The binder covers a surface made of helices, strands and connecting loops, where acidic and basic side chains lie among patches of leucine and valine. This surface belongs to an HTH hxlR-type domain-containing protein from Bacillota, and the binder is an antibody Fv. All structures and binding outcomes here come from computation, not measurement.

Target sequence: MRKTYQQMIKCHCDAANTLAIIGGKWKLLLLNHLLQDDRGFNELSRLLKGITPHTLSKDLKELIEDGLVVKTILQEMPPKTSYALTDKGRELDLILTEIKKFGHKYPIQLAKEE

Starting antibody: VH: QVQLVQSGAEVKKPGASVKVSCKASGYDALLRSIHWVRQAPGQGLEWMGWISPLLGSTNYAQKVQGRVTMTADTSTSTAYMDLRSLRSDDTAVYYCARRDEDDTGFVWGQGTTVTVSS VL: DIVMTQTPLSLSVTPGQPASISCKSSQSLVLSPGITALYWYLQKPGQPPQLLIYEVSNRASGVPDRFSGSGSGTDFTLKISRVEAEDVGIYYCMQQSQPPLTFGQGTKVEIK

This is the structural model for those sequences.
Amino acid sequence: MRKTYQQMIKCHCDAANTLAIIGGKWKLLLLNHLLQDDRGFNELSRLLKGITPHTLSKDLKELIEDGLVVKTILQEMPPKTSYALTDKGRELDLILTEIKKFGHKYPIQLAKEE
Amino acid sequence: QVQLVQSGAEVKKPGASVKVSCKASGYDALLRSIHWVRQAPGQGLEWMGWISPLLGSTNYAQKVQGRVTMTADTSTSTAYMDLRSLRSDDTAVYYCARRDEDDTGFVWGQGTTVTVSS
Amino acid sequence: DIVMTQTPLSLSVTPGQPASISCKSSQSLVLSPGITALYWYLQKPGQPPQLLIYEVSNRASGVPDRFSGSGSGTDFTLKISRVEAEDVGIYYCMQQSQPPLTFGQGTKVEIK
């Protein structure tokens, strides 16, 4: 996904860079859940119905590599993990809010008939 | 089930500050964010912000931005809310809250009454 | 900010009769397919709020089955099939779809 946007337009434009970071089927929904609370892997899997464990792990790894998410491992029992937004990741709050406002204002009217 | 126990009631004068504590029990007590919510007498609930205890990251409601500091002490599993430059309209019951272990909803502390009067 | 509007703000109910509380949000509370961040709490006098219903329609542990939640998107309802004396208090809907967390104004339920 991310290399595809940069390769396709072969530009250093800021919009393409953002799409390379947050684009894809699940990343915006995943980020939206992390804006609500710190969450474990199994919680995120439940909240993103239909995501495979492989895809969730891959998307989280990419968000961590991009500095938007941090993974913390607890050590009191078998390790439990918590994923949280970094300060950089929390800057996406306004962007996600505007994306949702646009989607609300201009809903796609798809197959609504019985 | 996580439990949240808060510090006792406080009476303050305008311009003072208050620091409310919220001790979380359980081995995963710091796994999730601690939220702070207040309720003025006869009024509804107002969210003040949250803290991620392990990261120390915070998010404050705009109304209290600049006057509030939320902290956590991981060694004691205790979160703190420090509200400065108190005004009479800060008189309220202050609650801490955290999502429960089953990720269903908030577990709430018992509340801390803060009274600001001259 | 997401505005949560409850109606009515007060109910006076004969014991054993049903009650219904409406909650409307200014924006959709759907976070992802099948996940809607709408919660109902009961606050009894002198107590903190306690969870009744999570994610629109799921009863919290220990909540009697006379409580039910329903709705979608922006319109939600809490129903009590038979109001009992222990159900007295203020009912709040809450959204956790986006910060800041916001609550309805509350609905005070009393016994006639």

Antibody residues are marked heavy or light and numbered sequentially along each chain, not by an antibody numbering scheme. Each mutant is made from, and compared with, the baseline, meaning the best design so far.

What happens when heavy Ser33Phe puts an aromatic ring in CDR-H1?

Computed binding goes up, and this mutant becomes the baseline. The serine hydrogen-bonds to target Asp37 through both side chain and backbone. The phenylalanine lies against target Asp37, Asp38 and Ala84, with a backbone hydrogen bond to Asp38. The antibody shifts, and heavy Arg32 loses a salt bridge to target Glu43 but reaches the backbone of target Asp38. Broader packing plausibly outweighs the polar contacts given up.

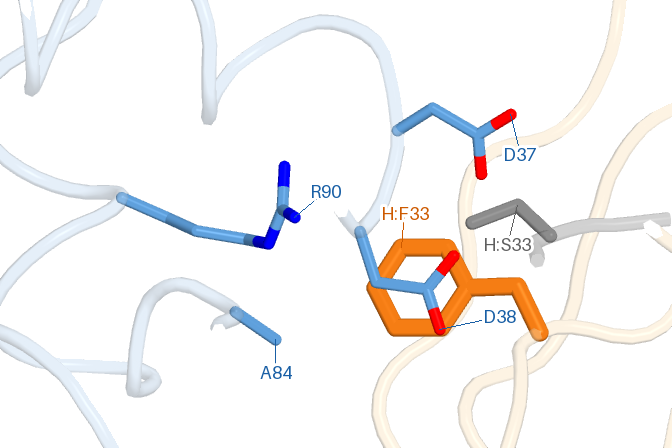
Heavy Ser33Phe, with the old side chain gray, the new one orange, and target Asp37, Asp38, Ala84 and Arg90 blue. In every panel, a dashed line is a polar contact in that particular model; a bond that most other predictions lack is treated as absent in the text.

Does removing a hydroxyl from CDR-H1 with heavy Tyr27Phe matter?

The replacement is predicted to be harmless but brings no gain, so the baseline keeps tyrosine. That residue rests against target Leu74 and Gln75, while phenylalanine retains only the Gln75 contact. Neither the hydroxyl nor the Leu74 contact seems to contribute much in this pose.

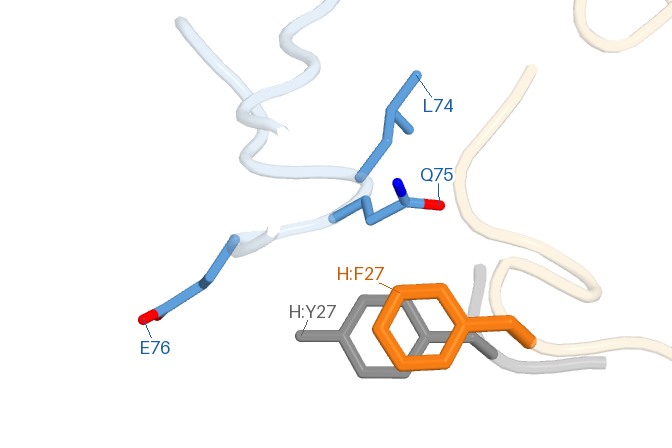
Heavy Tyr27Phe beside target Leu74, Gln75 and Glu76.

How does light Ser97Gly, in CDR-L3, affect the interface?

Computed binding stays about level, and the baseline is unchanged. Serine and glycine both hydrogen-bond to target Gln36 through their backbone. Such a bond needs no side chain, which probably explains the tolerance.

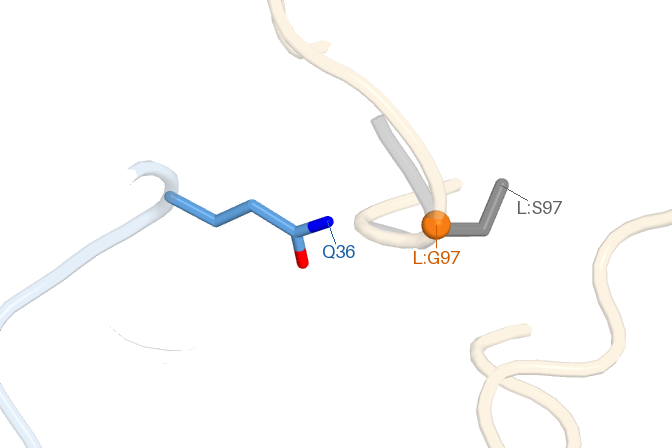
Light Ser97Gly next to target Gln36.

What follows from shortening a CDR-H1 side chain with heavy Arg32Ser?

This is predicted to weaken binding. The arginine forms a salt bridge with target Asp38, hydrogen-bonds to its backbone, and lies along target Asp38, Leu74 and Ser82. With serine, the antibody cannot be placed reliably. Serine has neither the charge nor the reach of arginine, a likely reason for the loss.

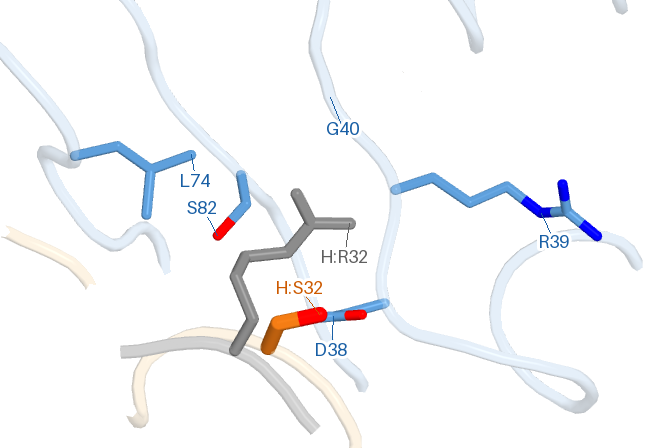
Heavy Arg32Ser, laid onto the baseline pose, near target Asp38, Leu74 and Ser82.

How does heavy Arg32Gly fare together with heavy Ser57Thr in CDR-H2?

Computed binding goes down sharply. Glycine removes the side chain that pairs with target Asp38, while threonine adds a methyl group where heavy Ser57 only grazes target Asp87 and Arg90. No dependable pose emerges, so the new contacts are unknown, and this mutant alone cannot apportion the loss.

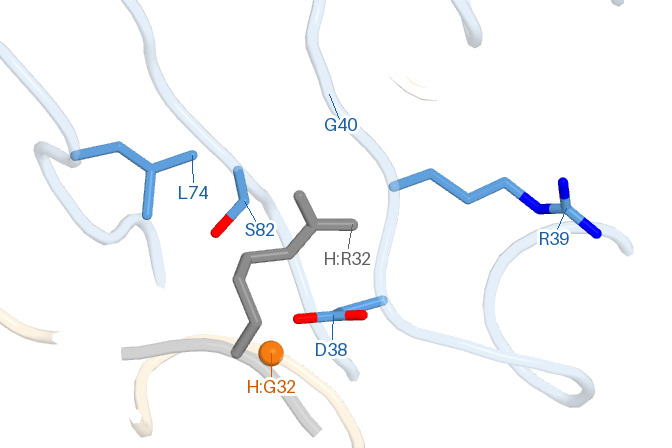
Heavy Arg32Gly, laid onto the baseline pose, with target Asp38, Arg39, Leu74 and Ser82.

What about the neighboring replacements heavy Leu31Gly and heavy Arg32Phe?

The pair is predicted to be harmful. In the baseline, the leucine covers target Thr72 and Leu74, and the arginine engages target Asp38. The mutant's position on the target is uncertain. A ring supplies bulk without charge and glycine offers little to pack with, so either change could be responsible.

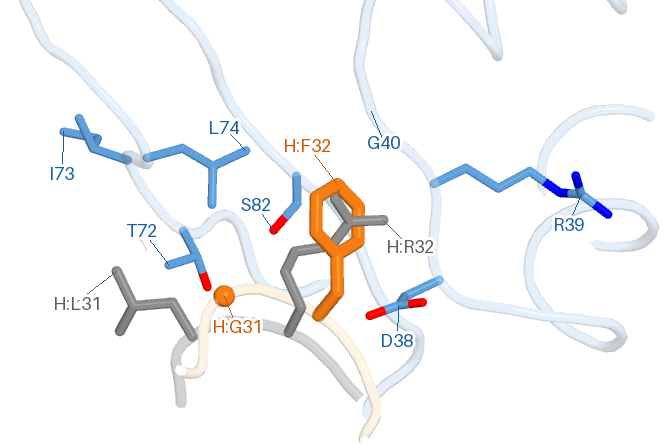
Heavy Leu31Gly and Arg32Phe near target Asp38, Thr72, Leu74 and Ser82.

What does heavy Arg32Gly do by itself?

Computed binding goes down, and the arginine stays. As with serine, there is no trustworthy pose, supporting the inference that the arginine's charge and packing around target Asp38 help seat the antibody. The drop is smaller than when heavy Ser57Thr accompanies it, suggesting that threonine adds a cost in that combination.

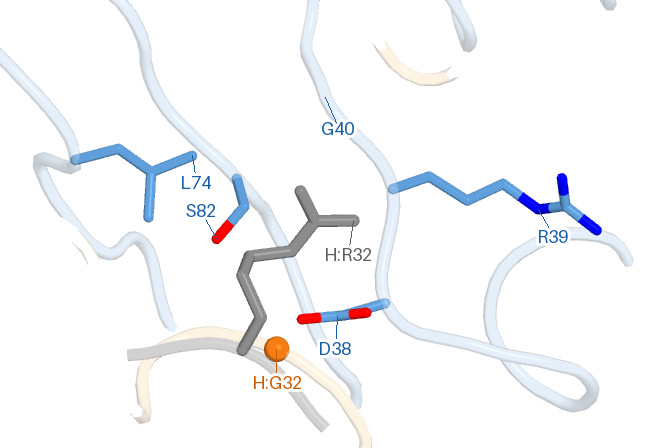
Heavy Arg32Gly, superposed on the baseline pose, beside target Asp38, Gly40, Leu74 and Ser82.

What is the effect of placing an acid in CDR-L3 with light Gln96Asp?

The replacement is predicted to strengthen binding and joins the baseline. Glutamine hydrogen-bonds to target Asp37. Aspartate instead hydrogen-bonds to target Gln36 and engages target Arg39 through a salt bridge and a backbone hydrogen bond. These gains appear to outweigh the nearby negative charge of target Glu43. Other contacts adjust too: heavy His35 settles against target Asp37, while light Leu31 leaves target His33 and Leu47.

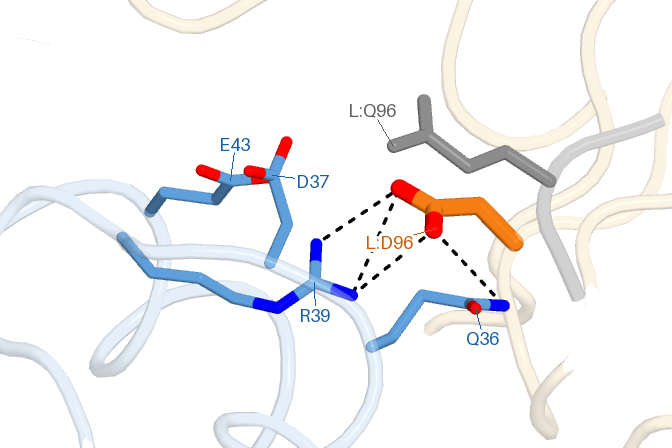
Light Gln96Asp among target Gln36, Asp37, Arg39 and Glu43.

How do heavy Asp102Glu in CDR-H3 and light Pro99Gly in CDR-L3 perform together?

They are predicted to be helpful, and both are carried forward. The heavy-chain acid goes from brushing target Arg46 to having no lasting contact. The proline's packing against target Leu35 and Gln36 gives way to a hydrogen bond between the glycine backbone and Gln36. Light Ser32 and light Gln98 also gain hydrogen bonds, to target His33 and Lys100 respectively. Removing proline frees a backbone amide and may let the loop settle, but neither replacement is tested alone.

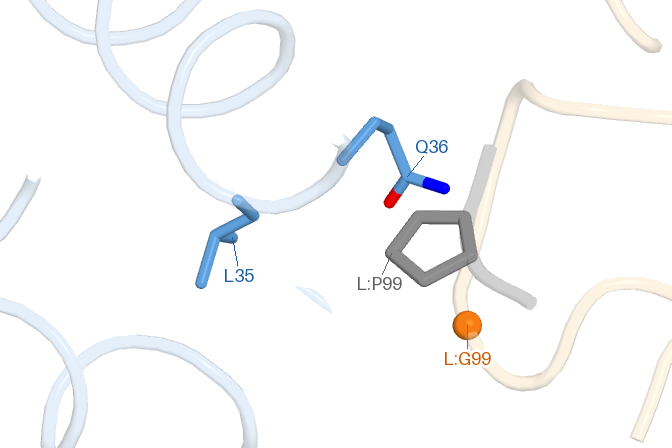
Light Pro99Gly beside target Leu35 and Gln36.

What happens when heavy Phe33Ala leaves just a methyl side chain?

Computed binding goes down steeply. Alanine makes a backbone hydrogen bond to target Asp37, but the ring's packing against target Asp37 and Asp38 disappears, and heavy Leu55 loses target Val70. Since serine and alanine both trail phenylalanine, the ring's surface probably matters here.

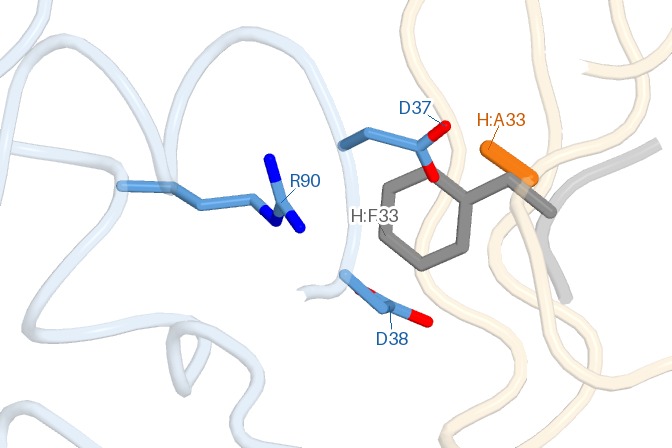
Heavy Phe33Ala with target Asp37, Asp38 and Arg90.

Where does light Gly34Gln in CDR-L1, combined with light Asp96Leu, lead?

It leads to much weaker predicted binding. Glutamine rests against target Lys49, which glycine hardly reaches. Light Asp96 only skims target Gln36 in this baseline, and leucine makes similarly faint contact with target Gln36 and Arg39. The pose shifts, and light Ser32 loses target Leu29 and His33. A hydrophobic side chain may suit these polar neighbors poorly, though either replacement could drive the shift.

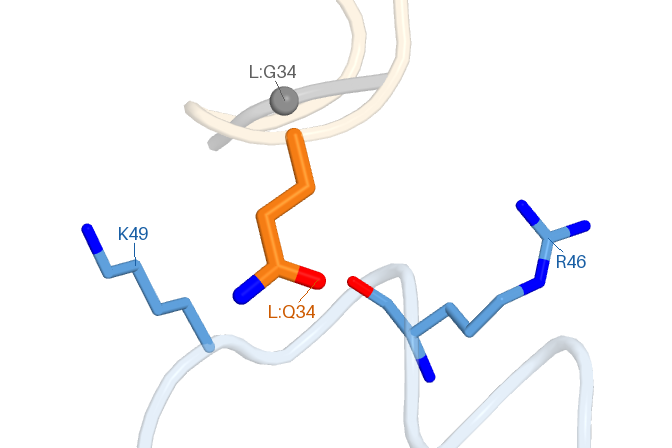
Light Gly34Gln near target Arg46 and Lys49, with the baseline antibody laid onto the new pose.

How does CDR-L1 respond to light Pro33Asp?

The replacement is predicted to be very harmful. Proline makes only glancing contact with target Leu29 and Lys49, whereas aspartate sits against Leu29 and hydrogen-bonds to target His33. Those local gains do not explain the result. Elsewhere, light Leu31 loses target Asn32, light Ile35 loses target Lys49, and light Gln98 loses target Lys100, so proline may maintain a loop shape that serves other residues.

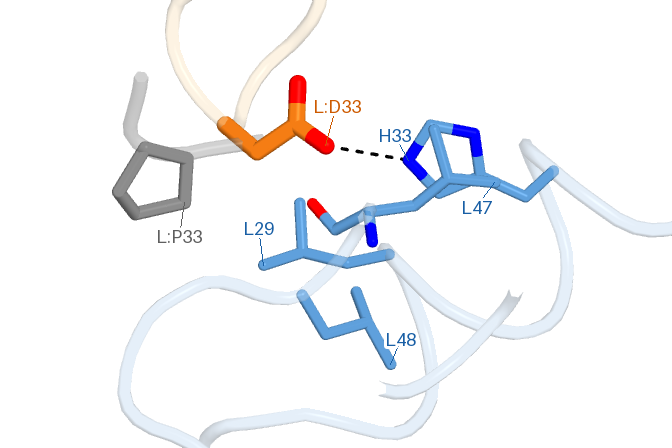
Light Pro33Asp beside target Leu29, His33, Leu47 and Leu48.

What results from pairing heavy Asp103Ser in CDR-H3 with light Ser97Gly?

Computed binding goes up, and both replacements enter the baseline. The aspartate lies against the like-charged target Glu43 and makes a backbone hydrogen bond to target Arg46. The new serine has no persistent contact, and light position 97 stays marginal to target Gln36 and Lys100. The earlier neutrality of light Ser97Gly points toward the heavy replacement, though on a different baseline. Simple relief of repulsion is doubtful, because heavy Glu101 takes over the same contacts, including the approach to target Glu43.

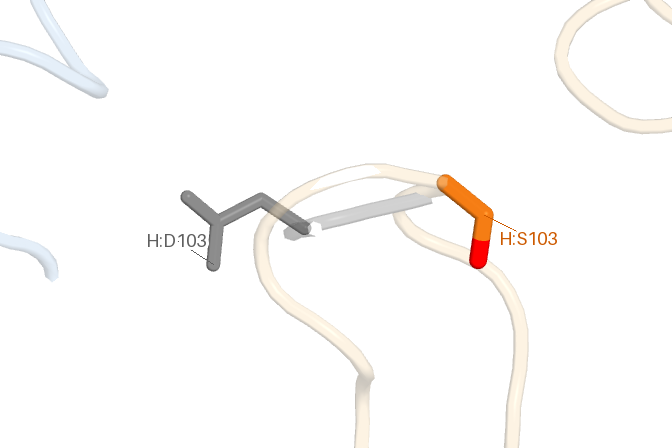
Heavy Asp103Ser, with the preceding antibody laid onto the new pose.

What do light Asp96Asn and light Gly97Leu do side by side in CDR-L3?

They are predicted to weaken binding greatly. The aspartate now hydrogen-bonds to target Gln36 through both backbone and side chain, whereas asparagine holds no stable contact. Leucine, despite its size, merely brushes Gln36. Heavy Arg99 also loses its bond to that target residue's backbone. Lost charge, added bulk or both may unsettle the loop.

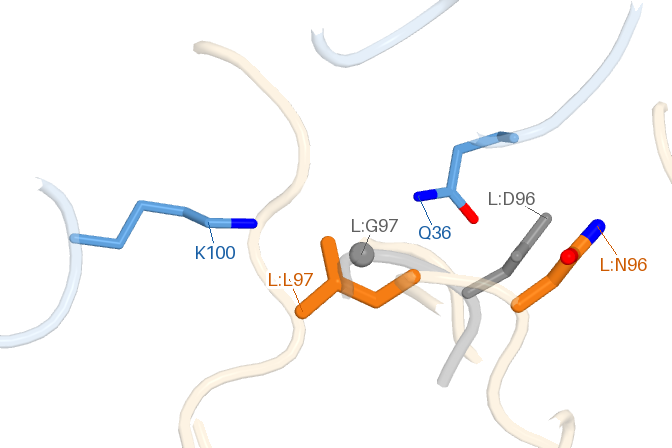
Light Asp96Asn and Gly97Leu near target Gln36 and Lys100.

What if heavy Arg32Gly and heavy Phe33Arg move the arginine one position along?

Computed binding goes down. In this baseline, heavy Arg32 forms salt bridges with target Asp37 and Glu43, and heavy Phe33 covers target Gln36 through Asp38. The new arginine pairs with target Asp38 and hydrogen-bonds to the backbones of target Leu34, Leu35 and Gln36, while glycine scarcely meets the target. Light Asp96 loses its bonds to target Gln36. The new polar contacts apparently cannot replace the original arginine and ring together.

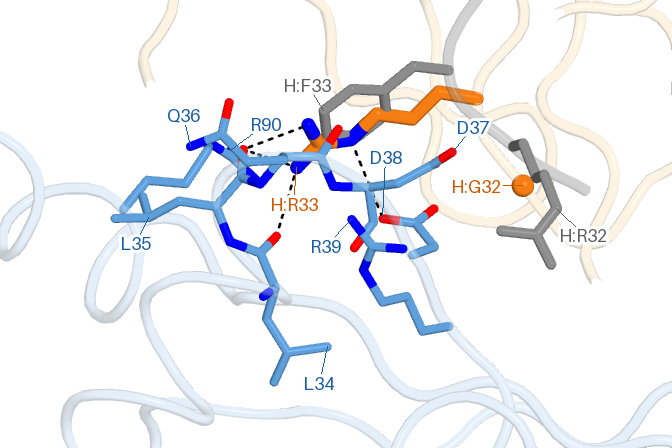
Heavy Arg32Gly and Phe33Arg with target Leu34 through Arg39 and Arg90.

How does heavy Arg32Gly combine with light Leu31Tyr in CDR-L1?

The mutant is predicted to bind far more weakly. The baseline arginine holds target Asp37, Asp38 and Glu43, and the leucine fits against target Asn32 and His33. The mutant adopts a different pose, with glycine just reaching target Ile73 and tyrosine against target Pro78. Changing a contact point on each chain may leave too little to preserve the original arrangement, though tyrosine's own effect is not isolated.

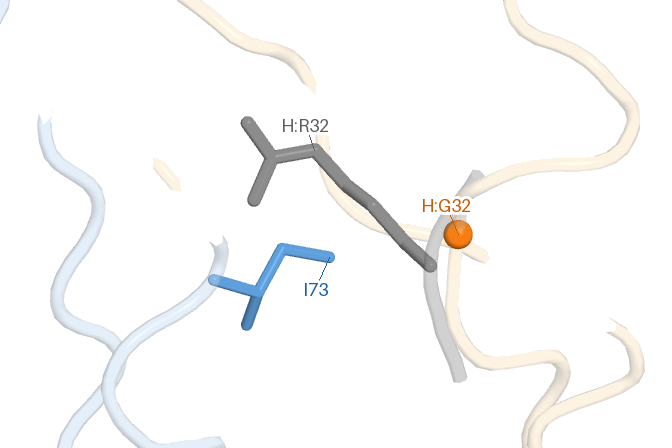
Heavy Arg32Gly near target Ile73, with the baseline antibody laid onto the new pose.

What comes of light Ser32Lys in CDR-L1 together with light Asp96Asn?

This pair is predicted to be harmful, so the baseline stands. Lysine keeps the serine's contact with target Leu29 but loses its hydrogen bonds to target His33 and the backbone of target Leu47. Asparagine bonds to target Asp37 and Arg39 instead of Gln36, and the pose shifts. Either disturbed set of hydrogen bonds could account for the decline.

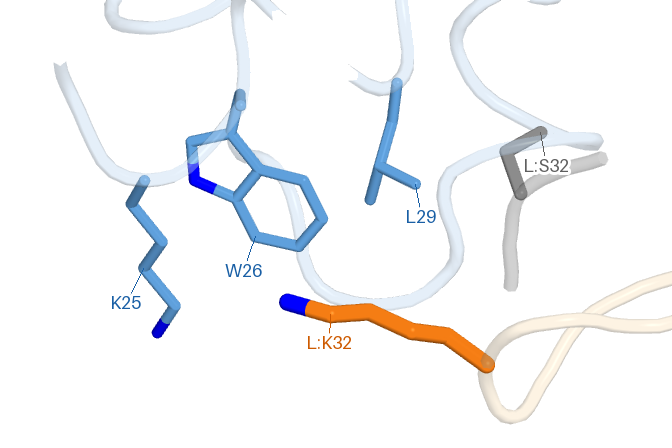
Light Ser32Lys near target Lys25, Trp26 and Leu29, with the baseline antibody laid onto the new pose.

The best design carries heavy Ser33Phe, Asp102Glu and Asp103Ser, with light Gln96Asp, Ser97Gly and Pro99Gly. Its computed binding is far stronger than that of the starting antibody, and its interface is predicted with confidence.

Final antibody: VH: QVQLVQSGAEVKKPGASVKVSCKASGYDALLRFIHWVRQAPGQGLEWMGWISPLLGSTNYAQKVQGRVTMTADTSTSTAYMDLRSLRSDDTAVYYCARRDEESTGFVWGQGTTVTVSS VL: DIVMTQTPLSLSVTPGQPASISCKSSQSLVLSPGITALYWYLQKPGQPPQLLIYEVSNRASGVPDRFSGSGSGTDFTLKISRVEAEDVGIYYCMQDGQGPLTFGQGTKVEIK

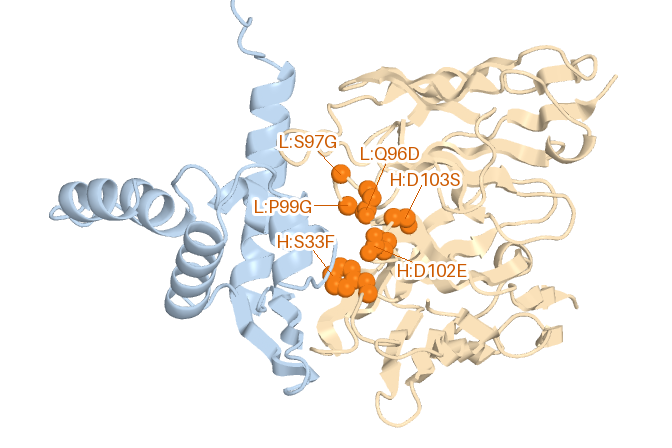
The final complex, with the target pale blue, the antibody pale orange, and side chains that differ from the start as orange spheres.

The predictions favor a binder centered on target Gln36, Asp37 and Asp38. On the heavy chain, that means a long, positive side chain at position 32 and an aromatic ring at 33, with heavy Arg99 also pairing with target Asp37. Around this center, heavy Leu31 and Leu55 cover the target's hydrophobic strand residues, and heavy Trp50 lies against target Arg90.

On the light chain, they favor aspartate at 96 for hydrogen bonding to target Gln36, and proline at 33, probably for loop shape. Evidence from paired replacements, which is less certain, supports leucine at light 31, a small hydrogen-bonding side chain at light 32, glycine at light 99 and a small neutral residue at heavy 103. The predictions argue against removing heavy Arg32, shrinking heavy Phe33, or accepting a new local contact at the expense of those that the surrounding loops already make.